# Designing a minibinder for a DUF1844 domain

A phenylalanine sits on a helical face of the target, a DUF1844 domain-containing protein from an Ignavibacteria bacterium. The binding site around it mixes leucines and methionines with polar and charged side chains.

Target sequence: MTEMAEKKIHQAMFLQLILQYQTTAMIGMGKIKNPMTDKIEREMDHAKFSIDMLDMLKSKTNGNLESDEEKFLDQILRDLKLNYVEESGKDKTSSKSENDKTETKSADFEGEKSAE

Starting minibinder, 93 residues: SREEVREYLDELAELLFRAARESAGDPYLGGLLKMFYINLRALREADVSSGAPSFSLRPQAFLILRIFVGDPEEDKELYERVEEIIEKIEEAR

Modelled complex:
């Protein structure tokens, strides 16, 4: 195995890592089907985590990427962040005030039994 | 149109898979090809209105060509054909 072959393998591994988080982010935003359920699902926190992982990867590799690798990661991040903002906007217009005060109901159920 | 985009995506996948065929058995290079193929299938199946065309197809495709084929001089015709297909996909979205 030559040093050139090892470099190609490392590039392939790097690209595969990026694609894995891109795919996970797109699944979480409901842009592609979840392969485990074969359904469009939305878990925006999972999408954000995946984008944050790619941001971290960009930061940790700063100054150490070949030009086409850097362009690839930058474009992936730009596109994912744009999609994330667009999908988050939909949540604000459609899910406004849905997650309001659901926890106080449990306390009411046990309010009479304050017998320490 | 969506049908035109799907046809171009099918052609792109065929070209890149064919160019990478000799490396498909390698656990690392074959793994990359598999992930790229999964992304193209997902893009092909996604509704355009759901943002699938936002995938960063151009840098991904050319990075794959560099890994599996080498510099553009190794196969100028393939690089030009891939460029043309990507341009058509970008115009059709």

All structures and binding outcomes here are computed, not measured, and reflect how a structure prediction model rates the interface. Each mutant is compared with the baseline, the best design up to that point.

## S56V

What happens when valine replaces the binder's loop residue Ser56?

Prediction: The mutant is less likely to bind, by the model. Ser56 rests against target Gln75. The model cannot place the valine mutant reliably, so its contacts offer no explanation.

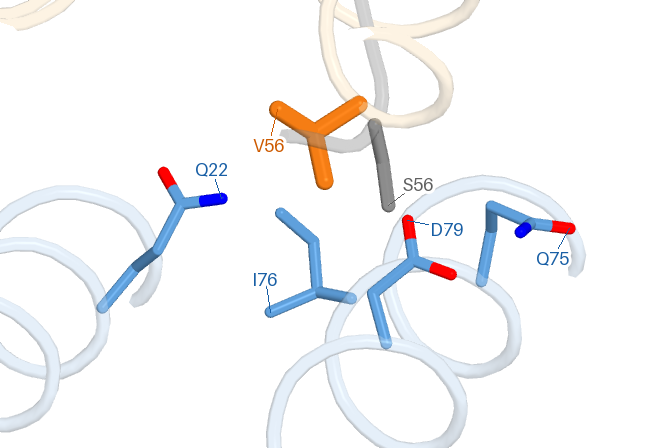
S56V laid onto the baseline pose near target Gln75 and Asp79, with the old side chain gray, the new one orange and target residues blue. Throughout, dashed lines are the polar contacts of just the one model drawn; only those that persist from model to model count as bonds in the text.

## L63M

How does methionine compare with Leu63 in binder helix 3?

Prediction: L63M is expected to enhance affinity and becomes the baseline. Both side chains touch target Leu15, Asp68 and Phe72, but flexible methionine may fit them better. Elsewhere, binder Leu29 meets target Ile9, while binder Ser54 (through its backbone) and Gln60 gain hydrogen bonds to target Asn83 and Gln22, respectively.

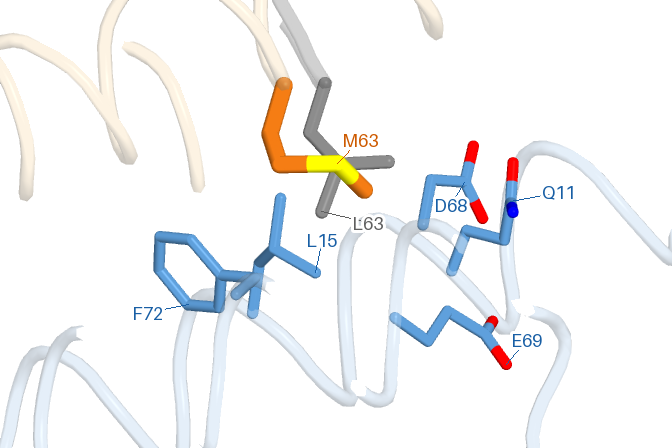
L63M with target Leu15, Asp68 and Phe72.

## S56R

What does arginine do at binder position 56?

Prediction: This mutant scores below the baseline. Ser56 only grazes target Asp79, whereas arginine packs against it and forms a salt bridge. It also approaches target Arg78, and repulsion between the positive charges may outweigh that gain.

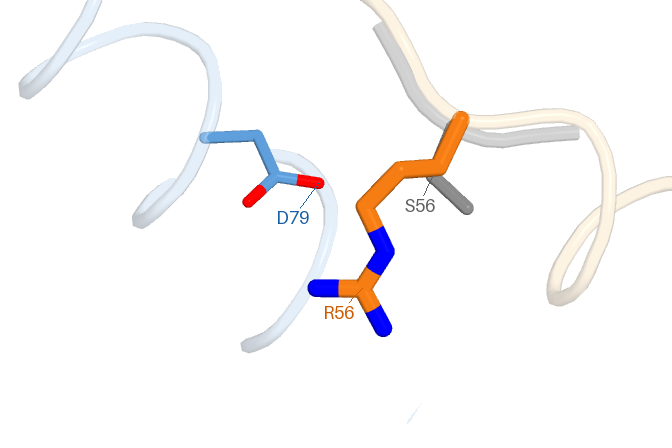
S56R with target Asp79.

## A52V

What follows from changing Ala52 to valine in the binder's loop?

Prediction: A52V is a better predicted binder and is carried forward. Alanine's backbone hydrogen bond to target Lys31 disappears, and valine makes no lasting contact. However, binder Phe55 gains a backbone hydrogen bond to target Gln22 and packing against Ile32, and binder Ser56 bonds to target Asp79. The benefit seems indirect, perhaps through a repositioned loop.

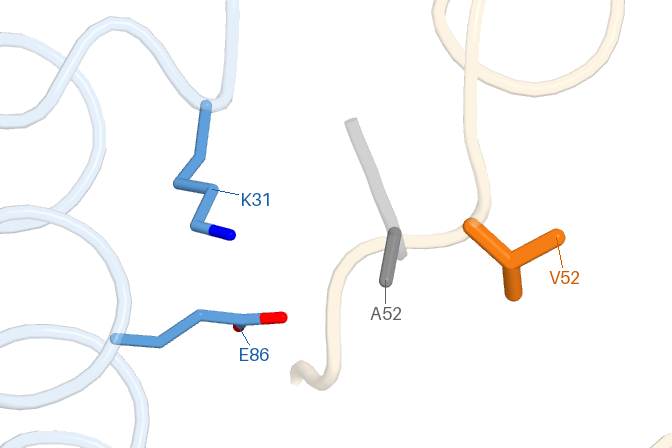
A52V with target Lys31 and Glu86.

## P53S

How does the binder's loop respond to serine in place of Pro53?

Prediction: The model expects weaker binding. Proline lies against target Lys31, while serine merely brushes Asp79 and Asn83. Binder Ser54 gains contacts with target Met26 and Asn83, but binder Leu29 leaves target Ile9. Proline's rigidity may help hold the loop in shape.

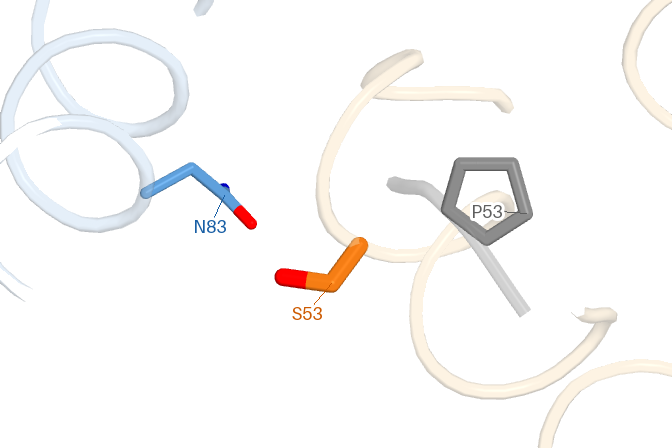
P53S near target Asn83, with the old binder laid onto the new pose.

## Y28G

What if Tyr28, in another binder loop, becomes glycine?

Prediction: Y28G is expected to reduce affinity. Tyrosine covers target Ile9 and Met13, whereas glycine only skims them and Ala12. Losing the ring probably leaves this hydrophobic patch exposed.

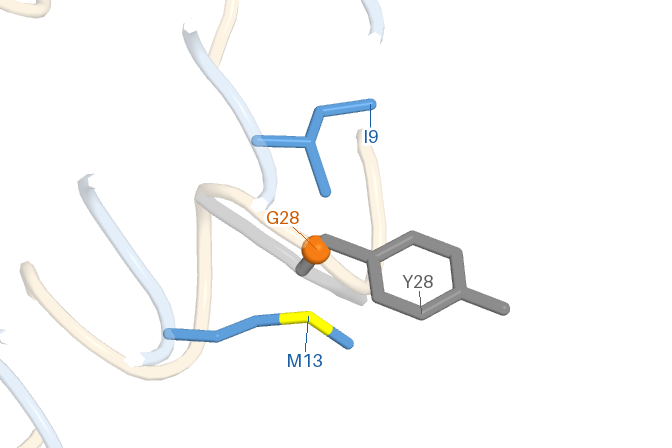
Y28G with target Ile9 and Met13.

## N39G and E45I

What is the joint effect of glycine at 39 and isoleucine at 45 in binder helix 2?

Prediction: The mutant scores far below the baseline. Asn39 hydrogen-bonds to target Gln22 and Thr23, while Glu45 hardly reaches Lys33. No dependable pose emerges for the mutant. Glycine cannot make those side-chain bonds and may loosen the helix, but neither edit is tested alone.

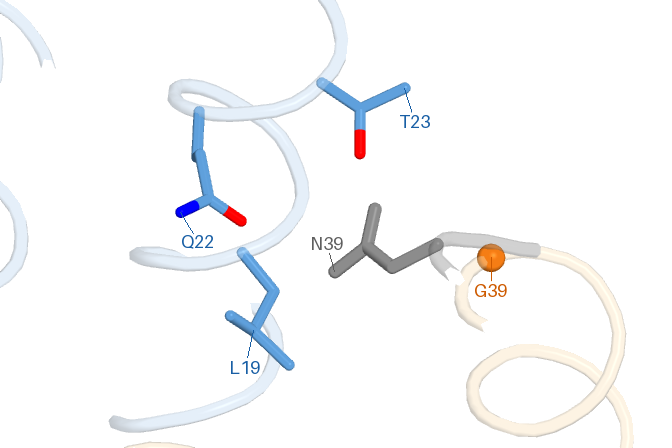
N39G laid onto the baseline pose near target Leu19, Gln22 and Thr23.

## M35Y

How does tyrosine fare in place of Met35 in binder helix 2?

Prediction: M35Y is a poorer predicted binder. Tyrosine keeps methionine's contacts with target Leu19 and Gln20 and adds Gln16. Yet binder Leu29 leaves target Lys8, and binder Phe55 and Ser56 lose their hydrogen bonds to target Gln22 and Asp79. The bulky ring may shift the interface.

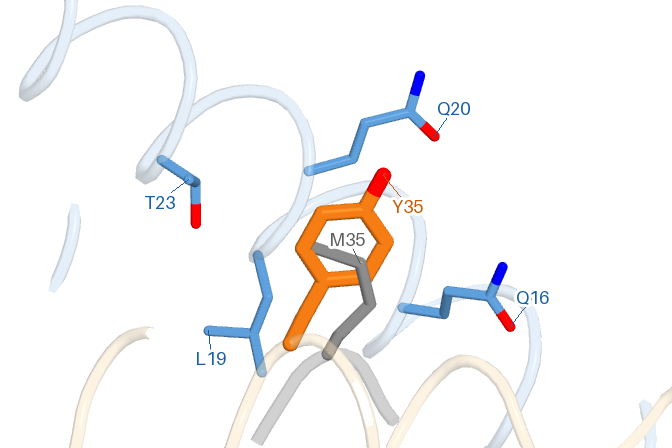
M35Y with target Gln16, Leu19, Gln20 and Thr23.

## M35Y and S56Y

What about tyrosines at both binder positions 35 and 56?

Prediction: This mutant is much less likely to bind, by the model. In the baseline, Met35 touches target Leu19 and Gln20, and Ser56 hydrogen-bonds to Asp79. The mutant's pose is uncertain. Since M35Y alone costs less, S56Y appears to add to the penalty, perhaps by crowding the loop.

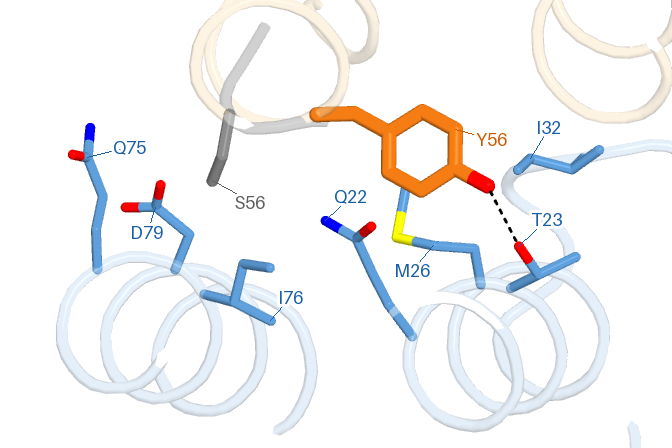
S56Y with target Gln22, Gln75, Ile76 and Asp79.

## Q60F

What changes when phenylalanine replaces Gln60 in binder helix 3?

Prediction: Q60F scores below the baseline. The ring retains contact with target Leu19 and Phe72 and reaches Ile76, but cannot supply glutamine's hydrogen bond to Gln22. Binder Leu32 and Asn39 gain contacts, while binder Phe55 loses its backbone bond to target Gln22 and its packing on Ile32. Extra hydrophobic contact apparently fails to compensate.

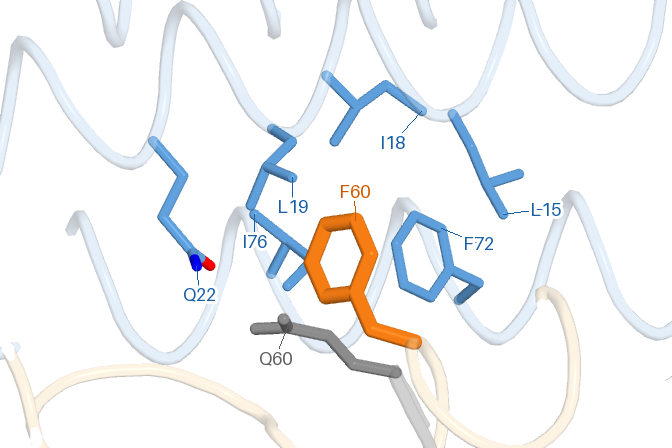
Q60F with target Leu19, Gln22, Phe72 and Ile76.

## M63Q

How does glutamine compare with the binder's similarly sized Met63?

Prediction: M63Q is predicted to bind far more weakly. Methionine packs against target Gln11, Leu15, Asp68 and Phe72. Glutamine still touches Leu15 and Phe72 and hydrogen-bonds to Asp68's backbone, while binder Phe55 loses its bond to target Gln22. Burying a polar amide against these hydrophobic residues is probably costly.

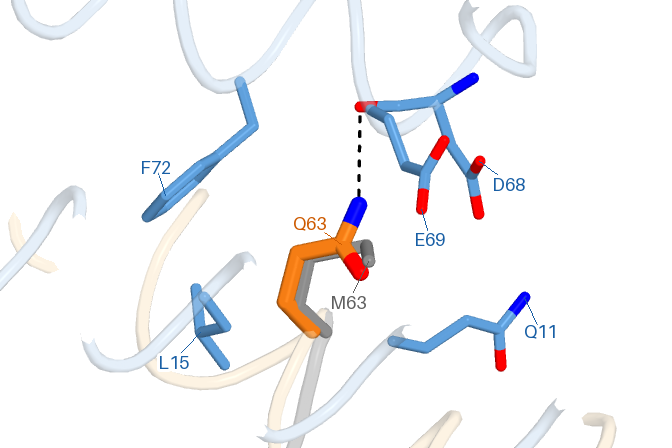
M63Q with target Gln11, Leu15, Asp68 and Phe72.

## L32Y

What does tyrosine do in place of Leu32 in binder helix 2?

Prediction: The model expects reduced affinity. Leucine nestles against target Ala12, Leu15 and Gln16, whereas tyrosine meets Leu15, Leu19 and Phe72. Binder Ile67 leaves target Gln11, and binder Phe55 loses its bond to target Gln22. The ring may be too large for leucine's niche.

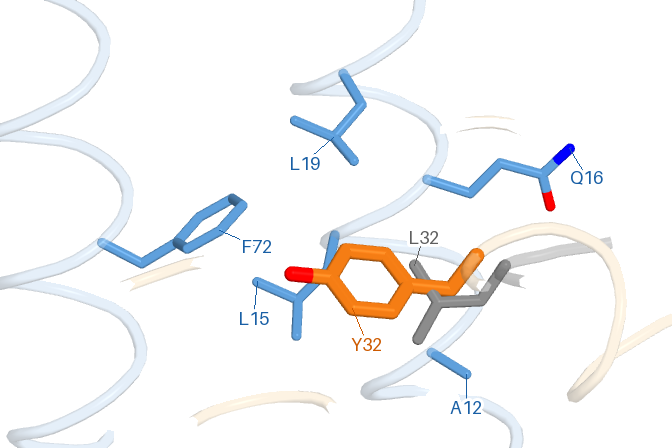
L32Y with target Ala12, Leu15, Gln16, Leu19 and Phe72.

## S54G

What happens when the binder's loop residue Ser54 becomes glycine?

Prediction: The mutant is a poorer predicted binder. Serine hydrogen-bonds to target Asp79, while glycine has only glancing contact with Met26, Asp79 and Asn83. Neighboring binder Phe55 also loses its bond to target Gln22, suggesting that the hydroxyl helps anchor the loop.

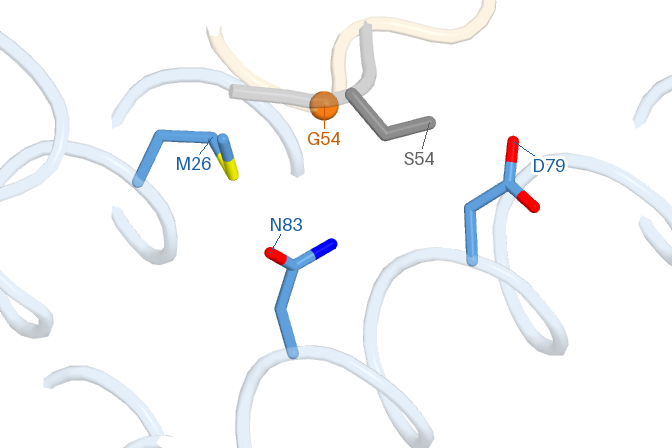
S54G with target Met26, Asp79 and Asn83.

## M35Q and R66K

What comes of pairing glutamine at 35 in binder helix 2 with lysine at 66 in helix 3?

Prediction: The pair scores above the baseline, and both edits are kept. Gln35 preserves methionine's packing against target Leu19 and Gln20 and adds a hydrogen bond to Thr23. Lys66 maintains arginine's salt bridge to target Asp68. The new bond is a plausible cause, but the edits' contributions cannot be separated.

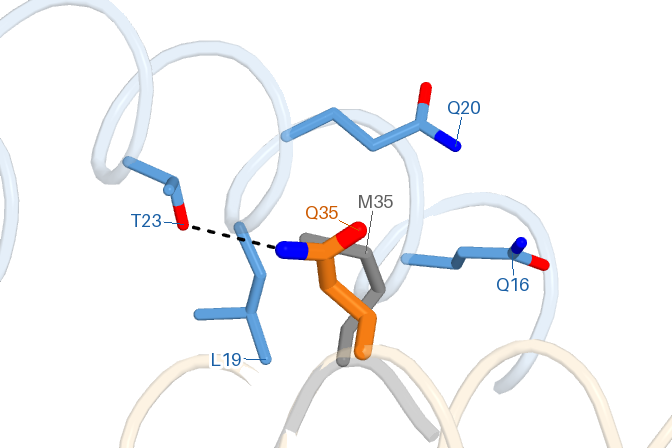
M35Q with target Gln16, Leu19, Gln20 and Thr23.

## K66E

What does reversing the charge at binder position 66 do?

Prediction: K66E is expected to bind more weakly. Lysine's salt bridge with target Asp68 gives way to two neighboring negative charges, which presumably repel.

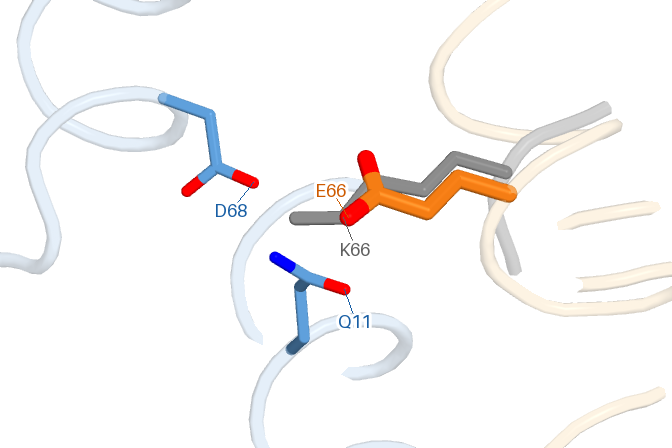
K66E with target Gln11 and Asp68.

## P53S and Q60I

How does the binder fare with serine at 53 and isoleucine at 60?

Prediction: The mutant scores below the baseline. Position 53 trades faint contact with target Met26 and Lys31 for faint contact with Asp79. Ile60 keeps target Leu19 and Phe72 and adds Ile76, but forfeits the Gln22 hydrogen bond. Binder Ser54 loses its bonds to target Asp79 and Asn83, and binder Phe55 stops packing against target Gln22. P53S is unfavorable alone on an earlier baseline, so isoleucine's share is unclear.

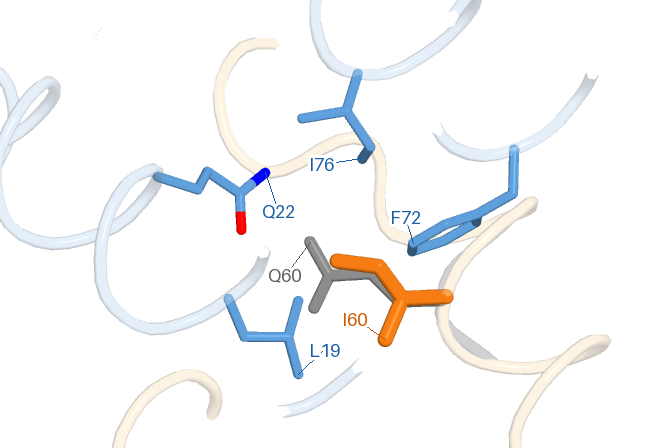
Q60I with target Leu19, Gln22, Phe72 and Ile76.

## The resulting design

The best design carries L63M, A52V, M35Q and R66K. It is a far better predicted binder than the starting design, and the model is confident in its interface.

Final sequence: SREEVREYLDELAELLFRAARESAGDPYLGGLLKQFYINLRALREADVSSGVPSFSLRPQAFMILKIFVGDPEEDKELYERVEEIIEKIEEAR

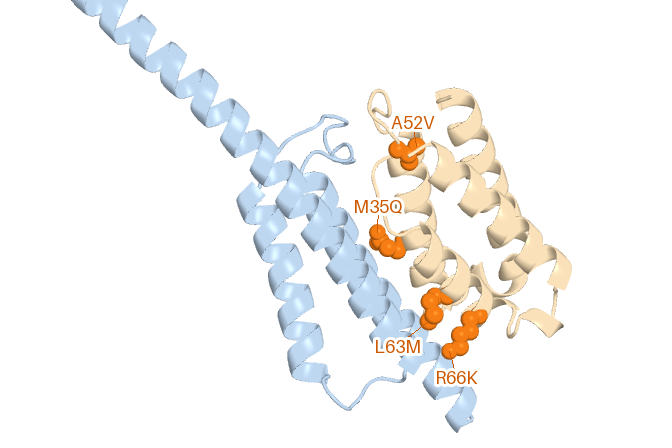
The final complex, with the target pale blue, the binder pale orange and side chains that differ from the start as orange spheres.

## What this target wants

The predictions favor well-fitted hydrophobic side chains along the target's helices: binder Met63 against target Leu15 and Phe72, binder Leu32 against target Ala12 and Leu15, and binder Tyr28 over target Ile9 and Met13. Binder Leu29, Phe55, Pro59 and Ile67 extend this packing, though they go untested.

Nearby, the model favors polar partners. Binder Gln60 bonds to target Gln22, and binder Gln35 and Asn39 to target Thr23, although support for those two comes only from paired edits. Target Asp68 suits a positive side chain at binder position 66. The binder's loop does best with Val52, Pro53 and small hydroxyl-bearing serines at 54 and 56 facing target Asp79.

The predictions argue against aromatic rings at binder positions 32, 35 and 60, a polar amide at 63, a negative charge at 66, glycine at 28 or 54, and larger side chains at 56.